An arginine side chain projects from a helix of the target, a DUF3467 domain-containing protein from Chlorobiaceae, and places a positive charge beside a row of nonpolar residues. That helix and a neighboring stretch of strand and loop form the site for a helical minibinder of 76 residues. Nothing here was measured: every structure and every effect on binding is a computational prediction.

Target sequence: MQYQENSNPIHLEEKDMQTIYADGIANMLLVDGVVRFDLVNVTSVEKDKEPNVRSNATVALSLPAVIRIQDQLTKMIDKMVEDGILTKNNPAAN

Starting binder sequence: SFLEKLIEKGQKILQEEYGATEENLEEFKSYLEMGVEEWKEDNGYSDDDDDLPEVKEGMERVYKLLLNIFKNQLSQ

Folding the sequences together gives this model.
């Protein structure tokens, strides 16, 4: 049984925070300043074939948001390489 | 400018290798200009900083992101 215990809107009903697991992304589009892509999961891997995947969610982000996410991910990966946790596979430089 | 060179390079690839229409090329240019400006603002750079190596590297990352999006969009 649930009921509202205070009148402050920031203390109203909790919103469920969802955790979405994905193995990758696919079907990326940019339309009207919005980047859209599917979050996908690998369902099976067969010898000599591309993995089979299934879309489990669609994500829509403004272009500025995608630029910020790319920058955050780039800095994180660069730090991992600097710390010796990860090796970049760069055919030109390595 | 360095950004102009990136725009021309990407437009050439999209047109010659991916069959981009004139509309696609103008969209690529517009989004690349917008994306670079957003990246510069987020990182505290101005147009006076465009010759800095780290700014060129940031512009290239935005360029590659958008180029890949447009390549995928134009491919099956």
């Amino acid at each position: 049984m649930q009921y509202q215990e205070n009148s402050n809107p920031i203390h109203l009903e909790e919103k469920d925070m969802q955790t979405i697991y994905a193995d990758g992304i696919a079907n990326m589009l940019l339309v009207d300043g919005v980047v859209r892509f599917d979050l996908v999961n690998v369902t099976s891997v067969e010898k000599d074939k591309e993995p089979n995947v299934r879309s489990n969610a669609t994500v829509a982000l403004s272009l500025p948001a995608v630029i910020r996410i790319q920058d955050q991910l780039t800095k994180m990966i660069d730090k991992m390489v600097e710390d010796g946790i990860l090796t970049k596979n760069n055919p030109a430089a390595n | 400018s360095f950004l102009e060179k990136l725009i021309e390079k990407g437009q050439k690839i999209l047109q010659e290798e991916y069959g981009a229409t004139e509309e696609n090329l103008e969209e690529f240019k517009s989004y690349l200009e917008m994306g670079v400006e957003e990246w510069k603002e987020d990182n505290g750079y101005s147009d006076d900083d465009d010759d800095l190596p780290e700014v060129k590297e940031g512009m290239e990352r935005v360029y590659k992101l958008l180029l890949n999006i447009f390549k995928n969009q134009l491919s099956q």

At the outset, the binder's second helix runs from Y31, against the target's strand and loop, to N43, near target D71 and K75. Its third helix reaches from target T74 and Q70 across to M28, L29 and L30. Each variant is built on the working design, the best so far, and compared with it. Substitutions always refer to the binder.

The first variant combines E38D, R61M and L65M. Binder E38 lies against target P64 and forms a salt bridge with R68, while R61 and L65 meet target Q70, with R61 also touching T74. This variant is predicted to bind much less tightly than the working design. D38 keeps P64 but loses the salt bridge, M61 stays beside Q70 and T74, and M65 shifts to target V66. Aspartate, a carbon shorter than glutamate, plausibly falls short of the arginine, although the methionines may share the blame.

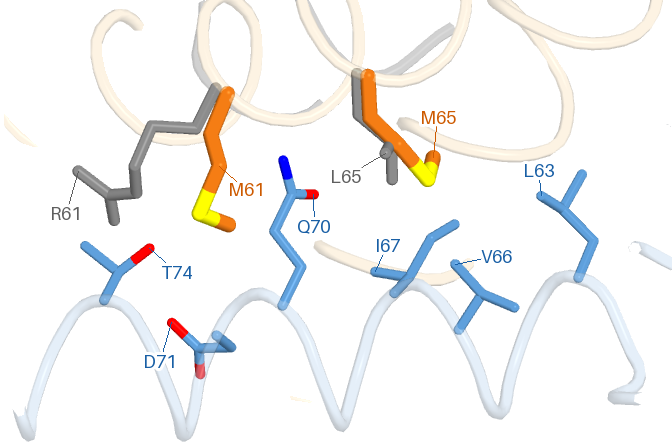
R61M and L65M beside target V66, Q70 and T74, with old side chains in gray, new ones in orange and target residues in blue. The close-ups each come from a single predicted structure, whose polar contacts are dashed; the text goes by what most predictions agree on, which may be fewer bonds.

I69Y replaces an isoleucine that rests on target M28. The substitution is predicted to make the binder much worse at engaging the target. No reliable pose emerges, so the new contacts are unknown, but a long ring with a polar tip may fit poorly where a compact hydrocarbon sat.

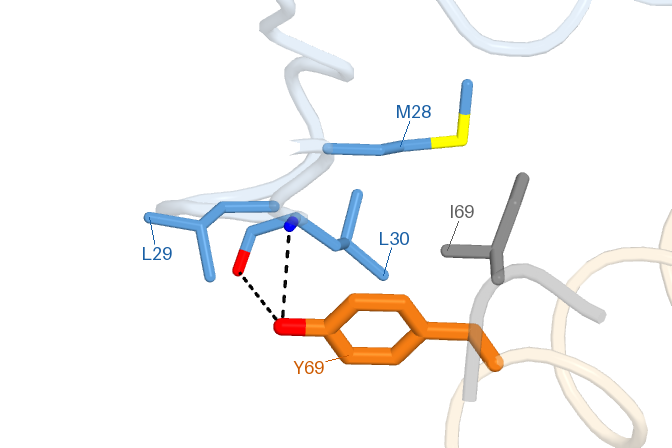
I69Y with target M28, L29 and L30.

The next variant pairs Y31M with L65N. Binder Y31 lies against target L30, G33 and L63 and hydrogen-bonds to the backbone of D32 and G33; L65 touches target Q70. Given these substitutions, the model expects greatly diminished binding, and it cannot place the binder with confidence. Methionine lacks the ring and hydroxyl that let tyrosine combine packing with hydrogen bonding, a likely cost that cannot be separated from that of L65N.

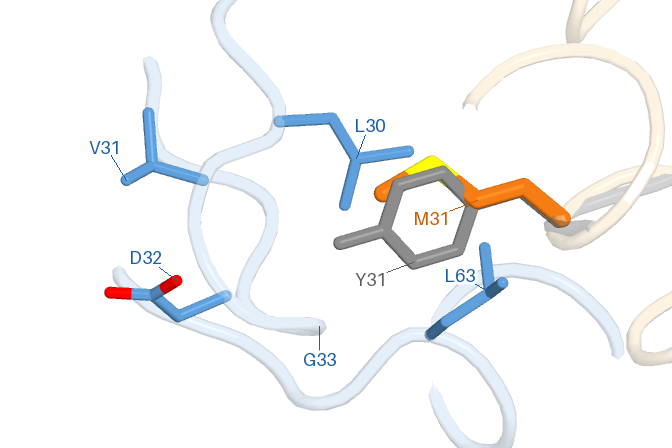
Y31M, overlaid on the earlier pose, with target L30, D32, G33 and L63.

D42S, L65I and Q73L alter residues that touch target R68, Q70 and L29, respectively, with Q73 also hydrogen-bonding to the backbone of target L30. Predicted binding is severely impaired, and the arrangement of the complex is uncertain. Leucine cannot supply glutamine's side-chain hydrogen bond and serine removes a negative charge near R68, so several explanations compete.

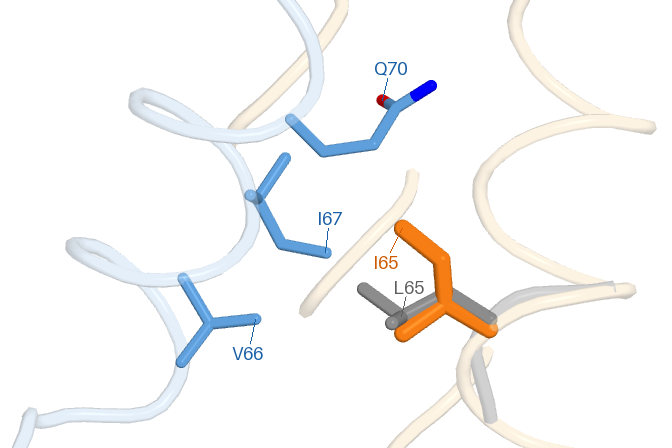
L65I with target V66, I67 and Q70.

N43Y, R61S and V62Q are introduced together. Binder N43 hydrogen-bonds to target D71 and K75, R61 contacts Q70 and T74, and V62 sits on I67. The computed effect on binding is strongly detrimental. With no dependable pose, one can only suggest that a polar amide suits target I67 poorly, or that the other substitutions disturb the polar end of the site.

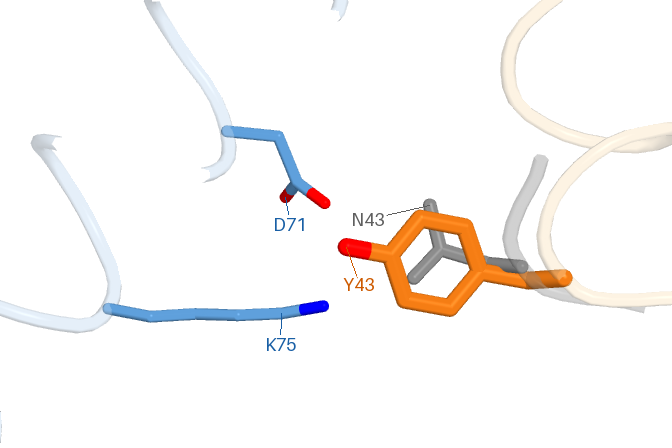
N43Y, overlaid on the earlier pose, with target D71 and K75.

N43Y is then made singly, replacing the same link to target D71 and K75. Taken alone, this variant is predicted to bind less tightly than the working design. The tyrosine touches D71 and hydrogen-bonds to it but loses K75. New contacts elsewhere, including a salt bridge from binder R61 to target D71, do not compensate. Asparagine's small amide, both donor and acceptor, seems better suited to bridging an acid and a base.

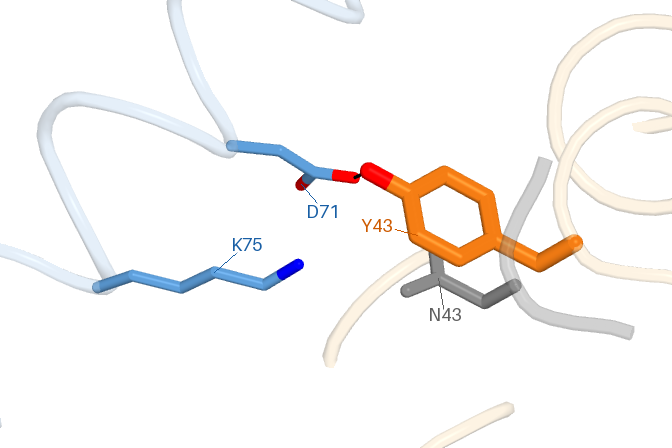
N43Y with target D71 and K75.

Another variant combines G35A, D42Y and V62I. Binder G35 only grazes target I67, V62 rests on that same residue, and D42 lies against target R68. These substitutions make the binder a better predicted partner, and all three enter the working design. A35 now contacts target L63 and I67, I62 retains I67, and Y42 spreads across R68 and D71 while hydrogen-bonding to Q72. Small additions of hydrocarbon probably fill space around I67, alanine favors a helix more than glycine does, and the ring offers a broad surface. Their separate contributions are unresolved.

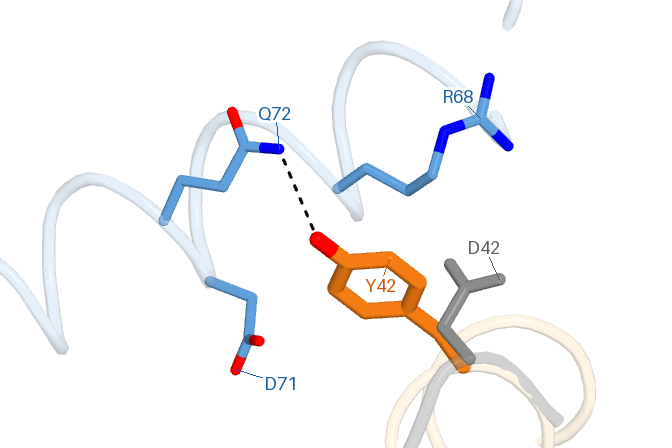
D42Y with target R68, D71 and Q72.

N43Q and Q73L change opposite ends of the interface, where N43 bonds to target D71 and K75 and Q73 lies on L29 and L30, bonding to the latter's backbone. Given this pair, the model expects sharply diminished binding and offers no trustworthy pose. Lengthening one amide and removing the other could disrupt hydrogen bonds at both ends.

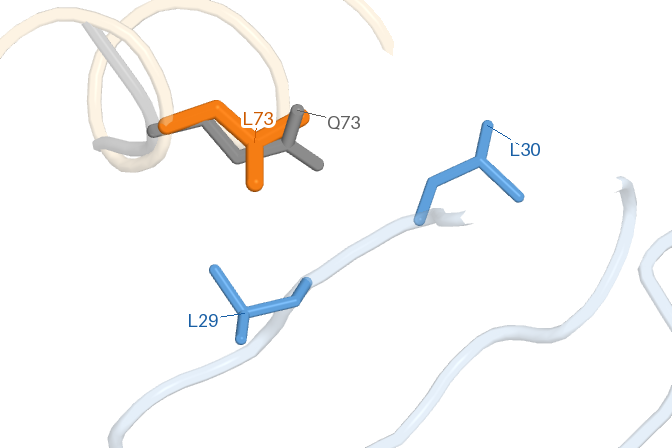
Q73L, overlaid on the earlier pose, with target L29 and L30.

F70L replaces a binder phenylalanine that makes only marginal contact with target L30. Predicted binding is improved, and the substitution is retained. Leucine's contact with L30 is just as faint, so the interface contacts do not explain the gain.

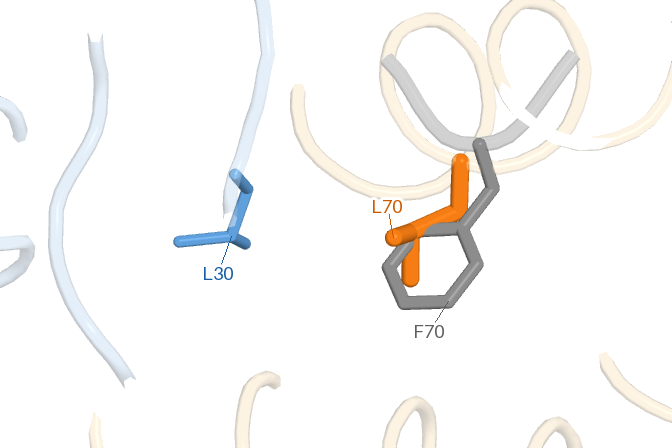
F70L with target L30.

M34E accompanies W39F in the following variant. Binder M34 touches target L63, and W39 lies against I67 and D71, hydrogen-bonding to the latter. The modelled effect on binding is favorable, and both substitutions are carried forward. E34 merely brushes target L63 and P64, and F39 keeps its packing on D71 without the hydrogen bond. Meanwhile, binder E38 gains packing against target I67 and R68. The smaller ring may let this helix settle differently, though neither substitution can be credited alone.

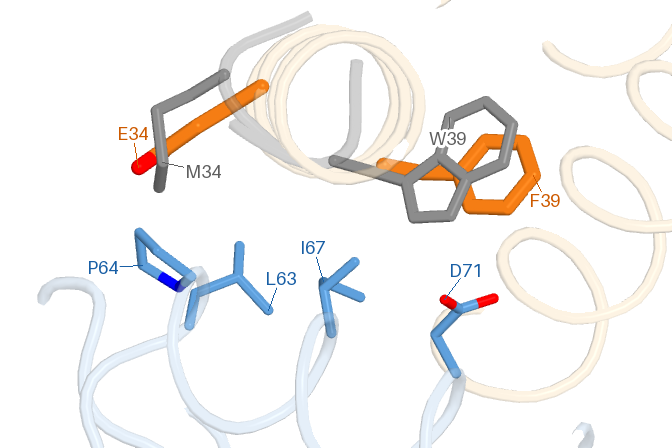
W39F and M34E with target L63, P64, I67 and D71.

E38D and E41R change two binder glutamates: E38 covers target P64, I67 and R68 and pairs with the arginine's charge, whereas E41 has no persistent contact. This variant is expected to bind less tightly than the working design. D38 retains only P64 and R41 finds no steady partner, while binder R61 gains a backbone hydrogen bond with target Q70. The salt bridge has disappeared in both variants with E38D, suggesting that reach matters as well as charge.

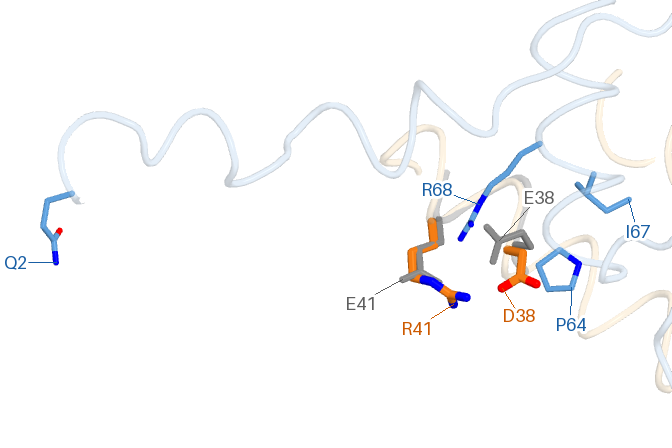
E38D and E41R with target Q2, P64, I67 and R68.

E41K and I62Q alter that unengaged glutamate and the binder isoleucine resting on target I67. Together they make the binder much worse in predicted binding. K41 remains without a stable partner, while Q62 touches I67 and adds a hydrogen bond to target Q70. The new bond apparently cannot repay the cost of placing a polar group against a hydrophobic surface.

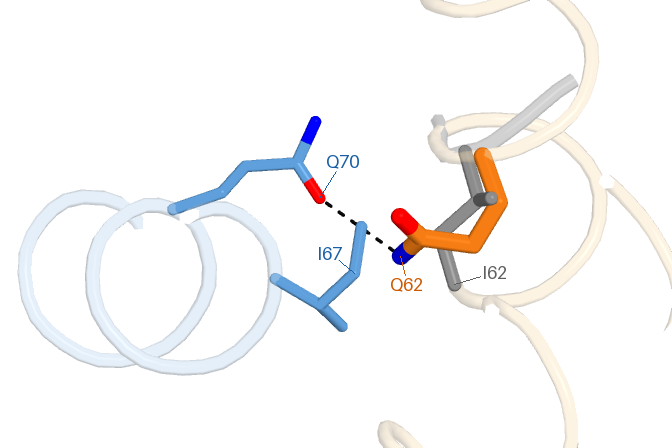
I62Q with target I67 and Q70.

A35W and Y42E replace the alanine on target I67 and the tyrosine that contacts R68, D71 and Q72. Given these substitutions, the model expects greatly diminished binding, with no well-defined complex. Tryptophan probably overfills the alanine's space. Glutamate might attract R68, but it also gives up the ring and brings a like charge toward target D71.

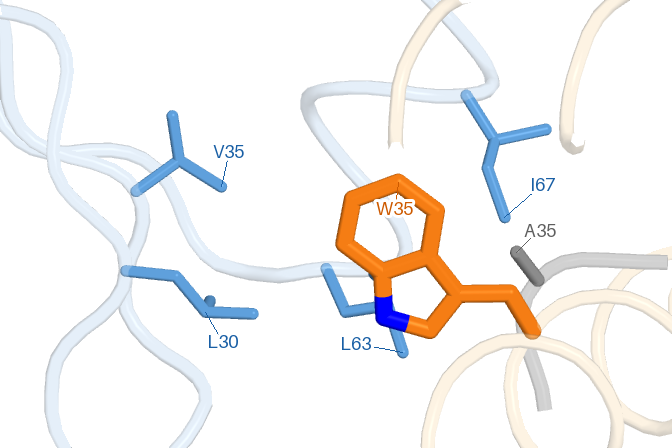
A35W with target L30, V35, L63 and I67.

Y42K and I62F change the same tyrosine and the binder isoleucine on target I67. Binding is predicted to be heavily impaired, and the pose is unresolved. Lysine could be repelled by target R68, and phenylalanine may be too bulky beside I67; either could account for the result.

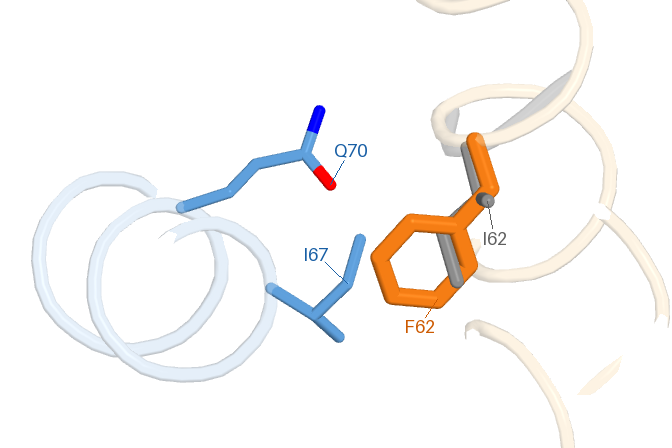
I62F, overlaid on the earlier pose, with target I67 and Q70.

E41N, L66S and Q73L form the next combination. Binder E41 has no lasting contact, L66 skims target L30 and L63, and Q73 touches L29 and bonds to the backbone of L30. The computed effect is highly detrimental, leaving no credible pose. Serine may weaken the binder's own hydrophobic packing. Q73L has fared badly at each appearance, which implicates its lost hydrogen bond, although it has never been tested alone.

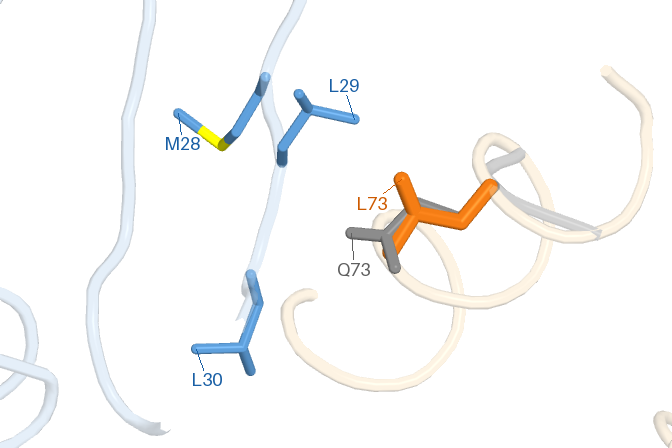
Q73L, overlaid on the earlier pose, with target M28, L29 and L30.

E41K and D48E affect a helix residue and a loop residue, neither in steady contact with the target. This variant is predicted to bind about as tightly as the working design, which is kept. The new side chains likewise stay unengaged. The apparent tolerance of K41 points to I62Q as the main liability in their earlier pairing.

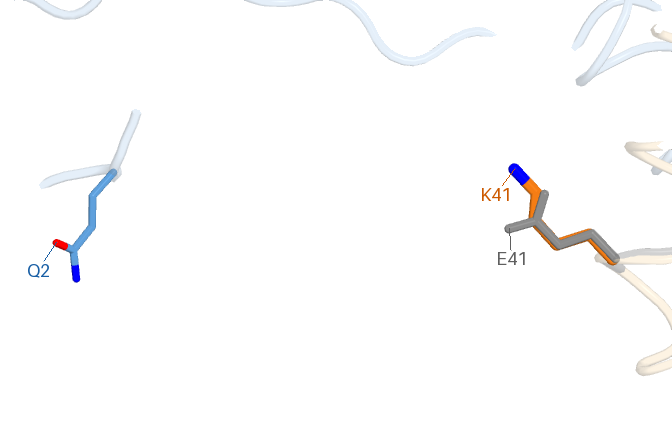
E41K with target Q2.

E34D and A35Q replace a glutamate in glancing contact with target L63 and P64 and the alanine on I67. They make the binder a much poorer predicted partner, and its placement becomes uncertain. Glutamine may be too large and polar for this spot, and aspartate is less favorable than glutamate within a helix.

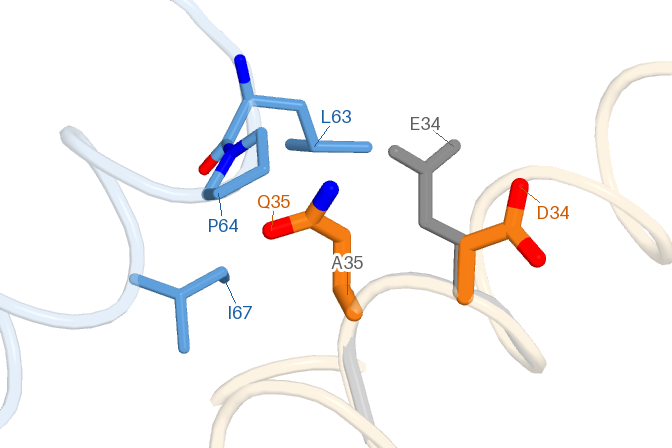
A35Q and E34D, overlaid on the earlier pose, with target L63, P64 and I67.

The best design overall carries M34E, G35A, W39F, D42Y, V62I and F70L. It is predicted to bind far better than the starting design, and its interface is modelled with confidence.

Final binder sequence: SFLEKLIEKGQKILQEEYGATEENLEEFKSYLEEAVEEFKEYNGYSDDDDDLPEVKEGMERIYKLLLNILKNQLSQ

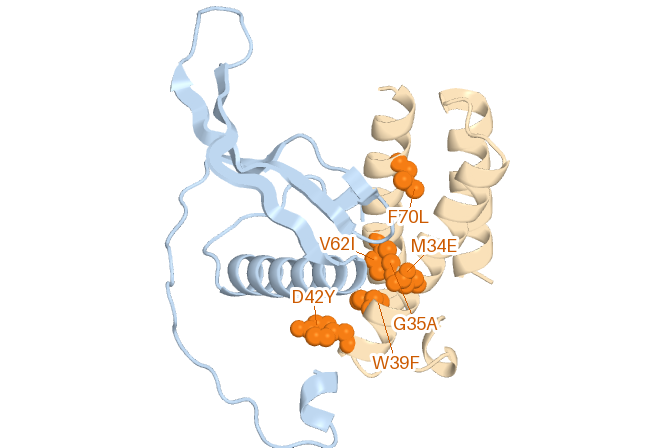
The final complex, with the target in pale blue, the binder in pale orange and side chains that differ from the start as orange spheres.

The predictions favor compact nonpolar side chains against the target's hydrophobic surface: binder A35 and I62 on target I67, and binder I69 on M28, L29 and L30. Around these they favor polar groups of suitable reach, with binder Y31 and Q73 bonding to the target's backbone, E38 pairing with R68, and N43 bridging D71 and K75. Binder Y42 and F39 lay aromatic rings against the charged part of the target helix, and R61 touches target T74. Leucine is preferred to phenylalanine at binder position 70, while positions 41 and 48 appear tolerant. The changes to avoid, several inferred only from combined substitutions, are bulky or polar residues at binder positions 35 and 62, tyrosine at 43 or 69, a shorter acid at 38, and loss of the ring at 42 or of the hydrogen-bonding groups at 31 and 73.